How does a binder grip a largely helical surface where greasy side chains lie among charged and polar ones? Covering the former is usually rewarding, but burying the latter strips away water that something must replace. That was the problem posed by an Smr domain-containing protein from a Planctomycetota bacterium, and the binder was a 119-residue nanobody. All structures and outcomes here came from computation, not experiment.

Target sequence: MDEQRDPSQAGRKIDLHGLRPEQALRRLFGALQTARVRGWTEVVVITGRGWGNDTGVAVLRGVVEAWLREEQARLVGVKSFSRQSHGGALDVCLRGRGEAERT

Starting nanobody: QVQLVESGGGLVQPGGSLRLSCAASGSISSFNNIGWYRQAPGEQRESVASMFFGRTLKYADSVKGRFTISRDNAKNTVALQMNSLKPEDTAVYYCHANRVESGRLVHYWGQGTQVTVSS

Folding the sequences together gives this model.
């Protein structure tokens, strides 16, 4: 990915890799609130690719996915999510702020 | 093992106020989420108000402007101040919290406290 970054795209990733699960949820929450203020309807949540059967990465991804299914996640705007094919990230759909969807 | 205990429920007239309190046996600062749900007979349990990592997260639309969630770390409690109560607020109110334990998201529920708003 290169290289002429659109500044509006740079903030649409929420990088949680390497964080302990509780720290990751704290960061995820803050970043989702920011995404909603900015009116974004899609974000990428990065949990990291494991080294084969890396238990720490699998636990982090599992905890993040479990939390994204919670009512609290819906309350902050999460509509749905899906795992990217390589397993290191989630595509998360948000209900933006609703009224000011402008380019 | 964490226990959550609600108090402050009761019978009140429309327009009245109640303050619910949730006491935790462990530190409330250890929870990702802590807040209040309610359930009327025959209805699904719904979120009323919650805090996430110590900040107010959301209120249900039906209670905005009337209910206030707050946290008292010194007393290790979370409170729900309910003003301008209406008959439709009648429900059992539950304290709920979650956190990560042993790599899993674990939920805790109180036993509930009845709130009845009636003439």
């Amino acid at each position: 990915m290169d290289e002429q970054r659109d500044p509006s795209q740079a903030g649409r990733k929420i990088d949680l890799h390497g964080l302990r699960p509780e720290q990751a949820l704290r960061r995820l929450f803050g970043a989702l609130q920011t995404a909603r203020v900015r009116g974004w309807t899609e974000v990428v949540v990065i949990t990291g690719r494991g080294w084969g059967n890396d238990t720490g990465v699998a636990v982090l991804r599992g905890v993040v996915e479990a939390w994204l299914r919670e009512e609290q996640a819906r309350l902050v705007g999460v509509k749905s999510f899906s795992r990217q094919s390589h397993g290191g990230a989630l595509d998360v759909c948000l209900r933006g702020r609703g009224e000011a969807e402008r380019t | 093992q964490v226990q959550l205990v609600e108090s402050g429920g009761g019978l009140v007239q429309p327009g009245g106020s109640l303050r619910l309190s949730c006491a935790a046996s462990g530190s409330i600062s250890s929870f990702n989420n802590i807040g209040w749900y309610r359930q009327a007979p025959g209805e699904q349990r719904e979120s009323v108000a919650s805090m996430f990592f110590g900040r107010t997260l959301k209120y249900a639309d039906s209670v905005k402007g009337r209910f206030t969630i707050s946290r008292d770390n010194a007393k290790n409690t979370v409170a729900l101040q309910m003003n301008s109560l209406k008959p439709e607020d009648t429900a059992v109110y539950y304290c709920h919290a979650n956190r990560v334990e042993s790599g899993r998201l674990v939920h805790y529920w109180g036993q509930g406290t009845q709130v009845t708003v009636s003439s």

Residues were numbered sequentially along each chain, without an antibody numbering scheme. Every swap was made in the binder, and each step was compared with the reference, the best design up to that point.

Step 1 put proline in place of Phe52, a CDR2 residue that rested against the target's Phe29. Under this variant, interaction was predicted to be strongly disfavoured. No reliable pose emerged. Proline removed an aromatic ring and restricted the backbone, and either could have been responsible.

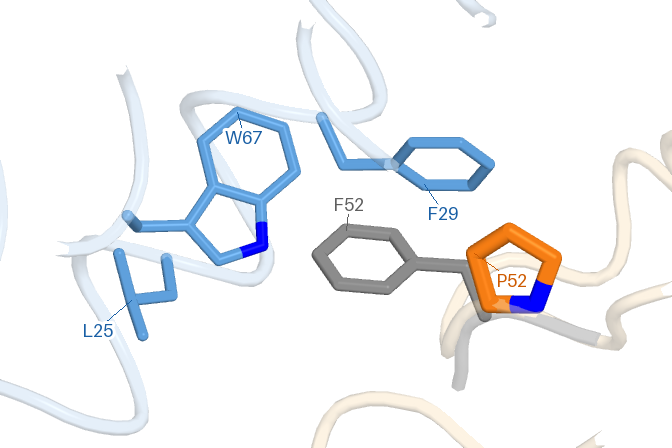
Proline (orange) in place of Phe52 (gray), laid onto the reference pose, with target Leu25, Phe29 and Trp67 in blue. The close-ups each come from a single predicted structure, whose polar contacts are dashed; the text counts only contacts that most of the models share.

Step 2 tried leucine in place of Phe53, which touched the target's Leu25 and Arg26. The swap rendered the binder far less potent in the prediction. The complex could not be modelled with confidence, but leucine, though hydrophobic, may have lacked the broad, flat face needed there.

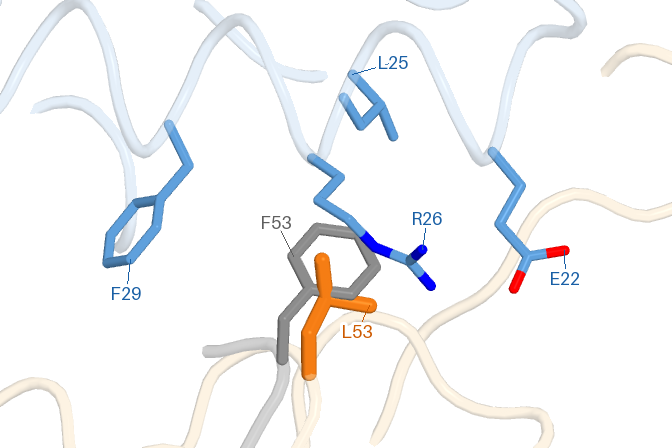
Leucine in place of Phe53, with target Glu22, Leu25, Arg26 and Phe29.

Step 3 combined methionine in place of Phe52, beside target Phe29, with asparagine in place of Leu105, a CDR3 residue lying against target Ala66, Trp67 and Glu70. The direction of predicted binding was downward. The pose was uncertain, and although both swaps plausibly weakened nonpolar packing, neither could be singled out.

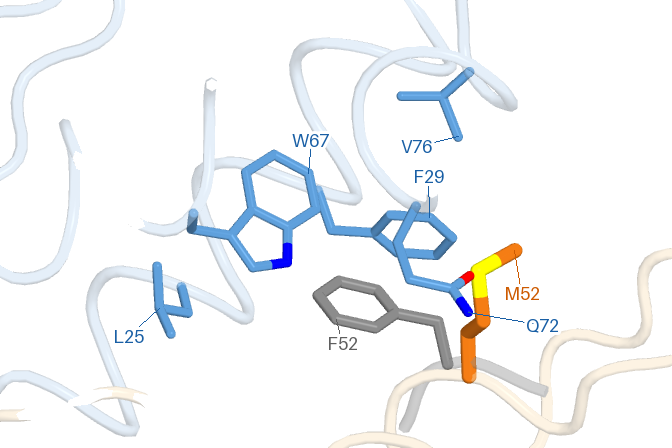
Methionine in place of Phe52, with target Leu25, Phe29, Trp67, Gln72 and Val76.

Step 4 put glycine in place of Arg55, a CDR2 residue that only grazed the target's Gln33. The variant showed far better predicted binding and became the reference. Gly55 had no lasting contact, and the gains appeared elsewhere: binder Asn33 hydrogen-bonded to target Trp67, and framework Tyr37 settled against target Gln72 and bonded to its backbone. Binder Leu105 lost touch with target Glu70. Shedding a bulky charge, or gaining glycine's backbone freedom, may have let the whole binding face seat better.

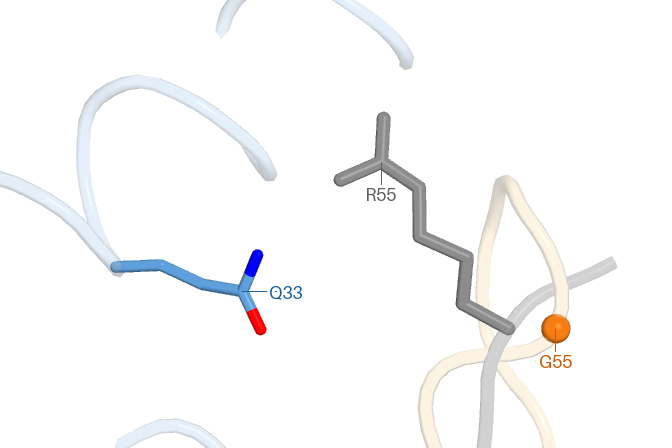
Glycine in place of Arg55, with target Gln33.

Step 5 placed serine in place of Phe52, whose ring now met the target's Phe29, Trp67, Gln72 and Val76. This was expected to hurt binding badly. No dependable pose was found; a small polar side chain presumably could not cover that mostly hydrophobic patch.

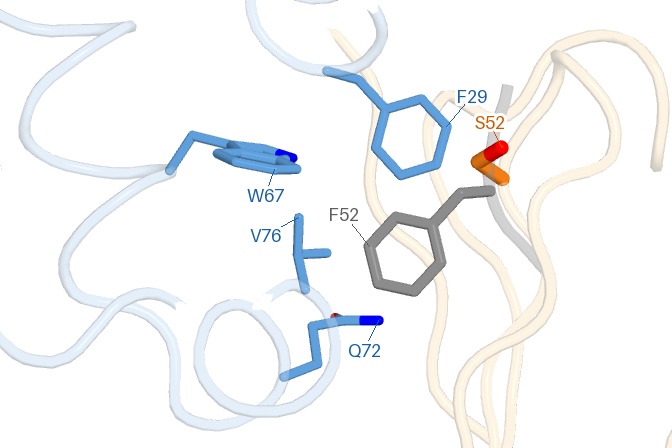
Serine in place of Phe52, laid onto the reference pose, with target Phe29, Trp67, Gln72 and Val76.

Step 6 tried alanine in place of Val100, which reached from CDR3 to the target's Pro21 and Glu22. By the prediction, this likely disfavoured complex formation. The binder shifted, bringing Ala100 to target Val63. Its CDR1 backbone gained hydrogen bonds to target Arg26, but those acquired in step 4 disappeared. Valine's bulk may have helped hold the earlier orientation.

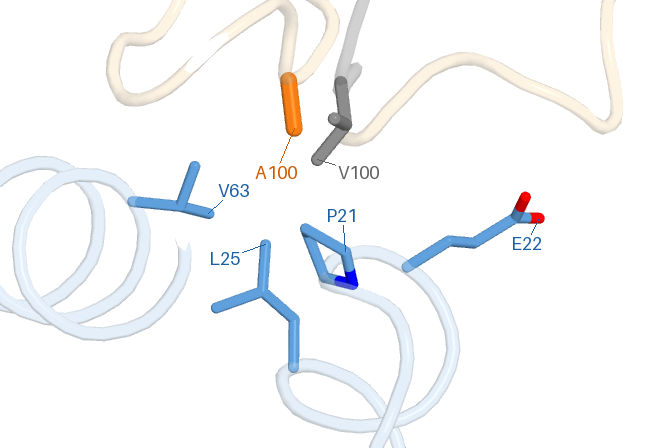
Alanine in place of Val100, with target Pro21, Glu22, Leu25 and Val63.

Step 7 paired alanine in place of Asn32, a CDR1 residue brushing target Leu25, with leucine in place of Phe52, on the target patch around Phe29 and Trp67. Under this variant, the modelled interaction was heavily disfavoured. There was no trustworthy pose to inspect. Loss of the ring was a reasonable suspect, though the alanine could also have contributed.

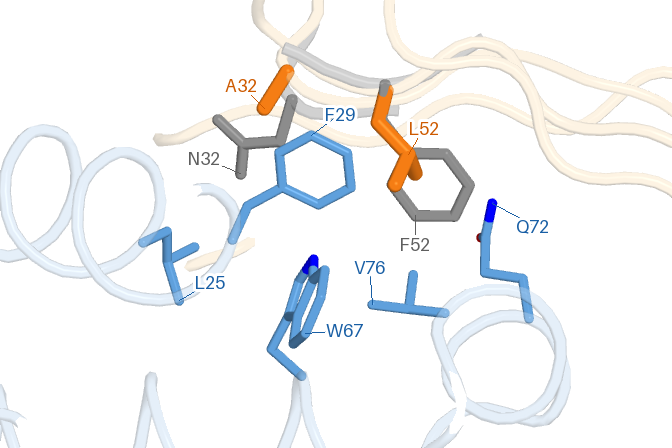
Leucine in place of Phe52 and alanine in place of Asn32, laid onto the reference pose, with target Leu25, Phe29, Trp67, Gln72 and Val76.

Step 8 introduced lysine in place of Phe53, which covered target Leu25, Arg26 and Phe29, and alanine in place of Tyr59, which skimmed target Leu75 and Glu101. Together they rendered the binder much less potent, as computed. The pose was unresolved, but a positive charge near the target's Arg26 would plausibly have been a poor substitute for a ring.

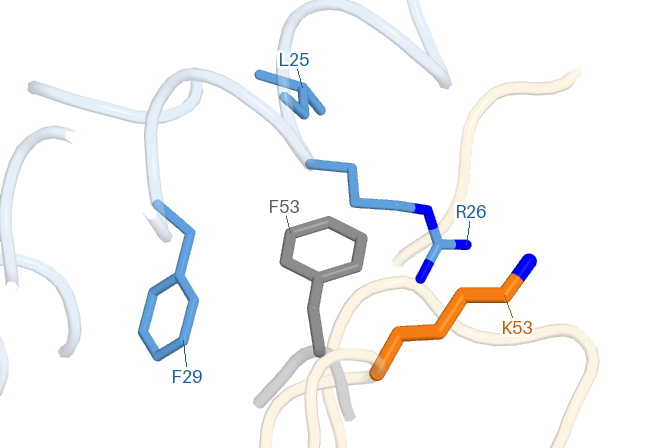
Lysine in place of Phe53, laid onto the reference pose, with target Leu25, Arg26 and Phe29.

Step 9 changed CDR3, with threonine in place of Asn98, a hydrogen-bond partner of target Glu70, and phenylalanine in place of Leu105, next to target Ala66 and Trp67. Predicted binding went sharply downward. Phe105 additionally reached target Leu25 and Glu70, but Thr98 held no stable contact, the pose moved, and the hydrogen bonds from step 4 were lost. Wider packing apparently did not repay the polar losses.

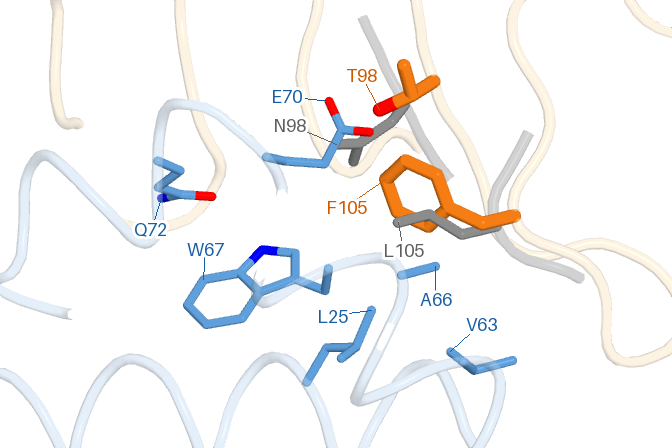
Phenylalanine in place of Leu105 and threonine in place of Asn98, with target residues including Leu25, Ala66, Trp67 and Glu70.

Step 10 used leucine in place of Phe53, over target Leu25, Arg26 and Phe29, with serine in place of Thr56, also against Phe29. The variant showed much poorer computed binding. Ser56 kept its contact, whereas Leu53 retained only Arg26, and the step 4 hydrogen bonds went again despite some new packing elsewhere. Read alongside step 2, this suggested that the missing ring was costly.

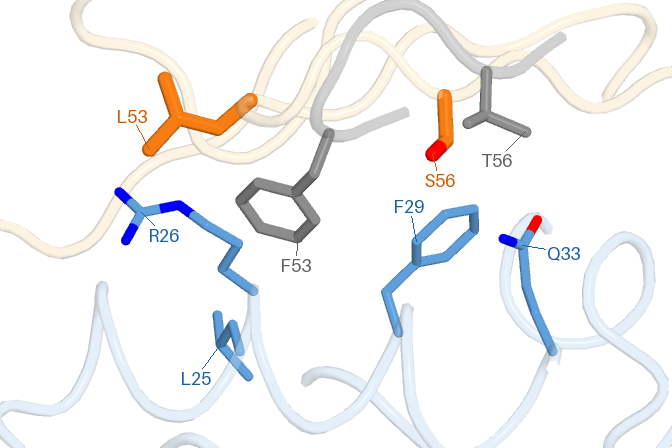
Leucine in place of Phe53 and serine in place of Thr56, with target Leu25, Arg26, Phe29 and Gln33.

Step 11 put proline in place of Leu57, by then without a steady partner, and leucine in place of Lys58, which leaned on target Leu75. This CDR2 pair was predicted to help binding, and both swaps joined Gly55 in the reference. Pro57 stayed clear of the target, while Leu58 met its Phe29, Leu75 and Val76, and framework Ser47 gained a backbone hydrogen bond to target Arg74. Leucine probably suited those nonpolar neighbours better than lysine, although proline might also have helped by stiffening the loop.

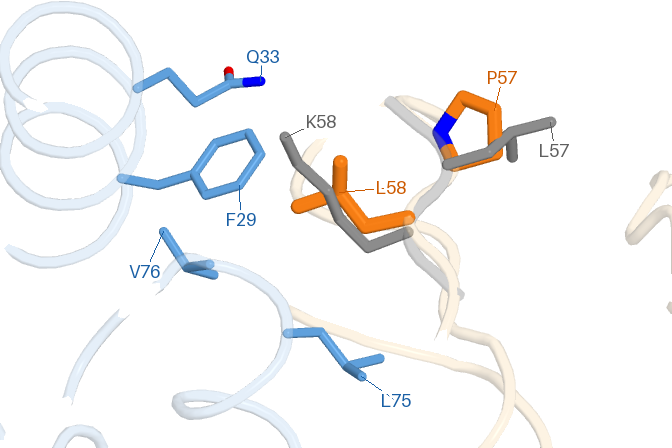
Leucine in place of Lys58 and proline in place of Leu57, with target Phe29, Gln33, Leu75 and Val76.

Step 12 combined arginine in place of Asn32, lightly touching target Glu22 and Leu25, with histidine in place of Phe53, now spanning target Leu25, Arg26, Phe29 and Trp67. The pair was predicted to disfavour complex formation greatly. No convincing pose resulted. Histidine's smaller, more polar ring may have been inadequate, but the arginine's effect could not be separated.

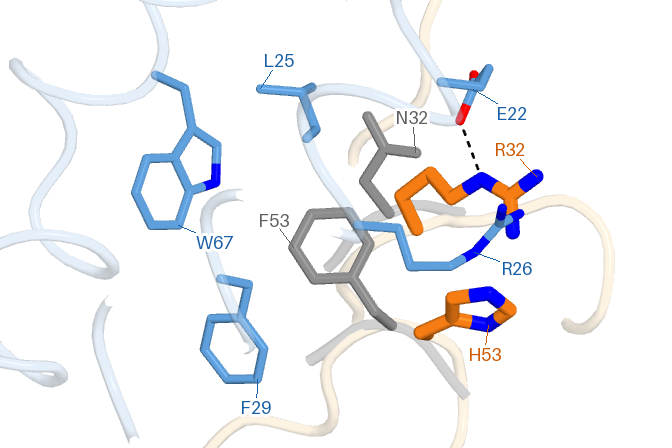
Histidine in place of Phe53 and arginine in place of Asn32, with target Glu22, Leu25, Arg26, Phe29 and Trp67.

Step 13 tried glutamine in place of Thr56, which sat against target Phe29. Under this variant, interaction was expected to be disfavoured. Gln56 traded that packing for a backbone hydrogen bond to target Gln33. Binder His96 gained a bond to target Gln72, but binder Asn33 and Ser47 lost their hold on that residue. The longer side chain perhaps unsettled the surrounding fit.

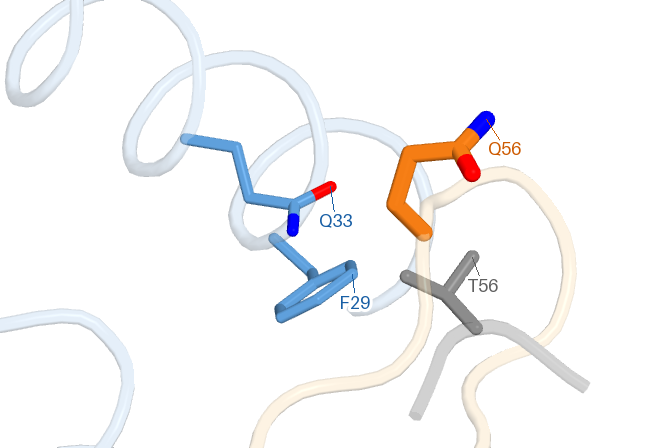
Glutamine in place of Thr56, with target Phe29 and Gln33.

Step 14 put leucine alone in place of Phe52, which contacted target Phe29, Trp67, Gln72, Leu75 and Val76. This rendered the modelled binder less potent. Leu52 no longer reached Leu75 or Val76, and binder Asn33 lost its hydrogen bonds. Hydrophobicity without the ring's reach seemed insufficient.

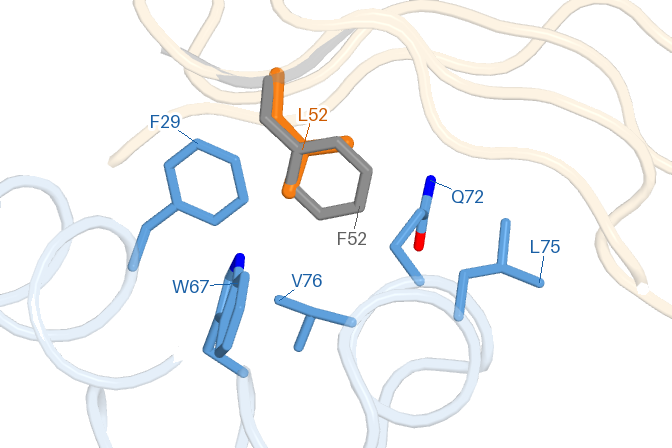
Leucine in place of Phe52, with target Phe29, Trp67, Gln72, Leu75 and Val76.

Step 15 paired serine in place of Phe52, on that same patch, with asparagine in place of His107, a CDR3 residue that lay against target Glu70 and hydrogen-bonded to it. The computed direction for binding was downward. Ser52 touched only target Phe29, while Asn107 kept the bond but not the packing, so reduced coverage was the likely cause. The drop was milder than in step 5, but the reference had changed too, so Asn107 could not be credited.

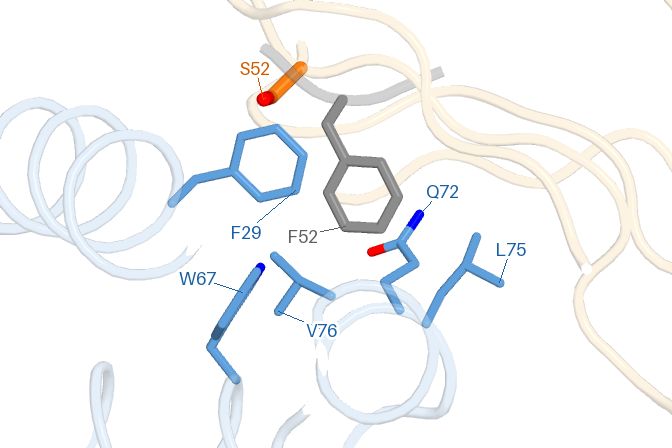
Serine in place of Phe52, with target Phe29, Trp67, Gln72, Leu75 and Val76.

Step 16 introduced valine in place of Thr56, the neighbour of target Phe29. The variant showed essentially unchanged predicted binding, and the reference kept threonine. Valine made the same contact with a nearly identical shape, suggesting that a compact, branched side chain mattered more than the hydroxyl.

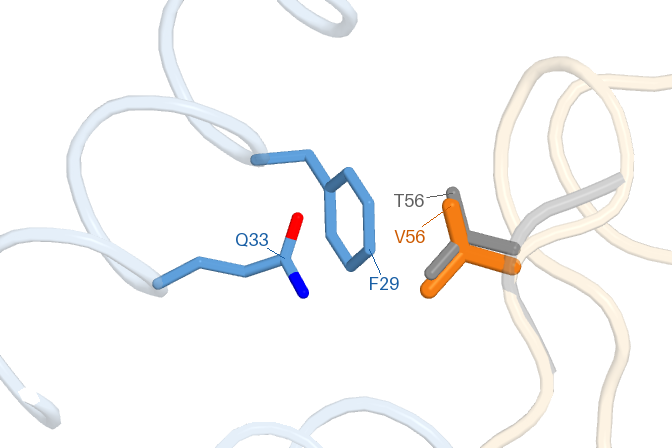
Valine in place of Thr56, with target Phe29 and Gln33.

Step 17 put leucine in place of Asn32, at the fringe of target Glu22 and Leu25, and leucine in place of Pro57, which had no regular contact. In the prediction, this hurt binding. Leu32 nestled against target Leu25 and Leu57 remained unengaged, but binder Asn33 lost its hydrogen bonds. Either swap might have altered loop geometry.

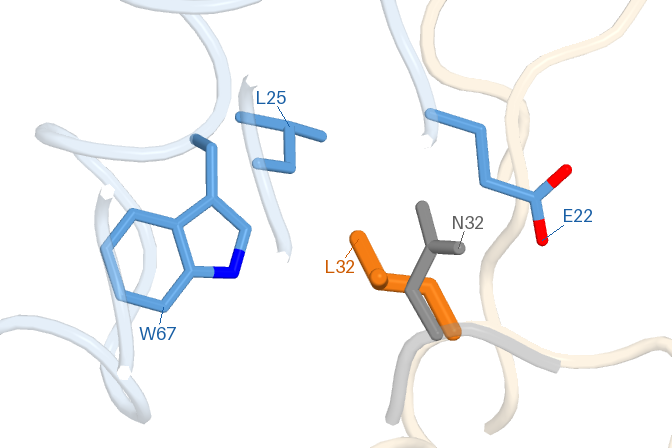
Leucine in place of Asn32, with target Glu22, Leu25 and Trp67.

Step 18 tried tryptophan in place of Val100, which touched target Pro21. As modelled, this strongly disfavoured complex formation. Trp100 kept that contact and added target Val63, yet binder Asn33 lost its bonds, as did the Ser47 backbone with target Glu71. Since alanine had also fared worse, the position seemed to need intermediate bulk.

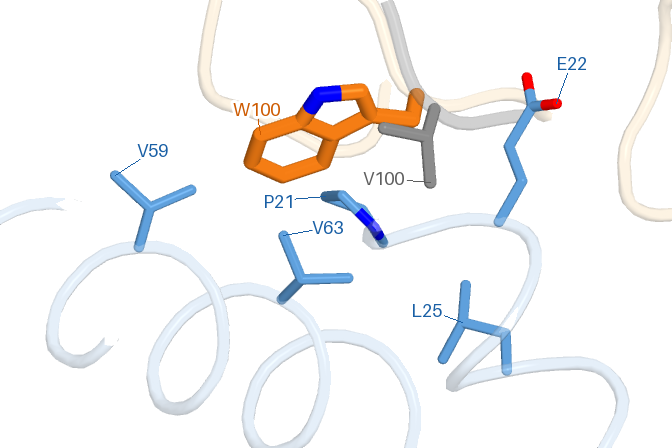
Tryptophan in place of Val100, with target Pro21, Glu22, Leu25, Val59 and Val63.

Step 19 combined valine in place of Asn33, the CDR1 residue bonded to target Trp67 and Gln72, with phenylalanine in place of Tyr59, in faint contact with target Leu75. Under this variant, predicted interaction was disfavoured. Val33 touched Gln72 without hydrogen bonding, Phe59 stayed peripheral, and binder Ser47 lost contacts with target Gln72 and Arg74. The missing amide was the likelier cause, though it was not tested alone.

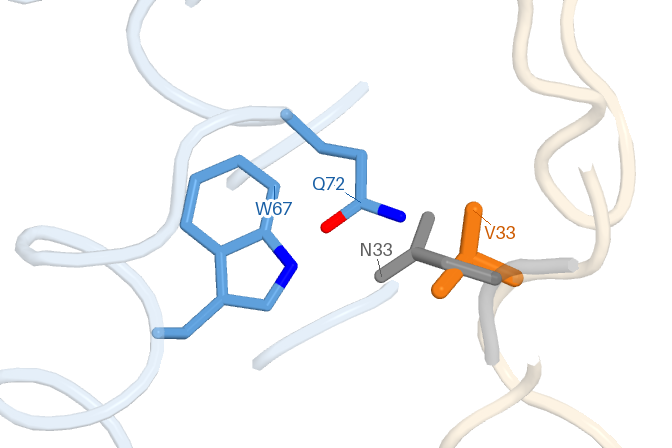
Valine in place of Asn33, with target Trp67 and Gln72.

The best design overall was the reference from step 11, carrying glycine in place of Arg55, proline in place of Leu57 and leucine in place of Lys58. It was predicted to bind far better than the starting nanobody, with a confidently modelled interface.

Final sequence: QVQLVESGGGLVQPGGSLRLSCAASGSISSFNNIGWYRQAPGEQRESVASMFFGGTPLYADSVKGRFTISRDNAKNTVALQMNSLKPEDTAVYYCHANRVESGRLVHYWGQGTQVTVSS

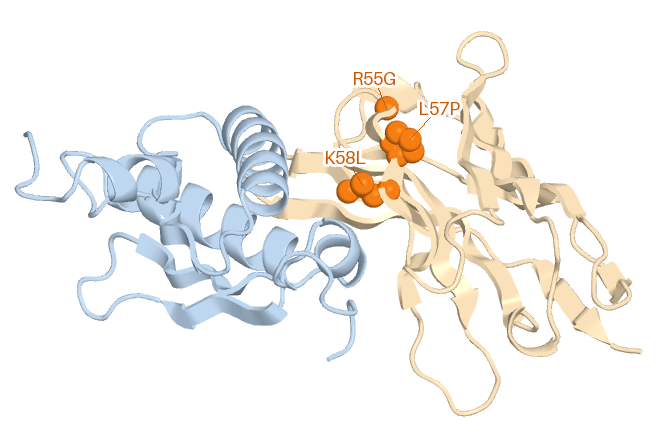
The whole final complex, with the target pale blue, the binder pale orange and the side chains that differ from the start as orange spheres.

What the predictions favoured was a hydrophobic CDR2 centre gathered around the target's Phe29. Binder positions 52 and 53 did best with phenylalanine, together covering target Leu25, Arg26, Phe29, Trp67, Gln72, Leu75 and Val76. Beside them, the preferred residues were glycine at 55, threonine or valine at 56, and proline at 57 together with leucine at 58. In CDR3, mid-sized Val100 suited target Pro21, while Leu105 and His107 met the target helix around Glu70, though those two were only changed alongside other swaps.

The favoured designs also kept a polar network, with binder Asn33 bonded to target Trp67 and Gln72, and framework Tyr37 and Ser47 engaging target Glu71, Gln72 and Arg74. Binder Glu46 formed a salt bridge with target Arg102, and binder Asp61 met target Glu101, but neither was varied. The predictions argued against replacing either central phenylalanine, making position 100 much smaller or larger, lengthening position 56, or gaining extra packing at the cost of Asn33's hydrogen bonds.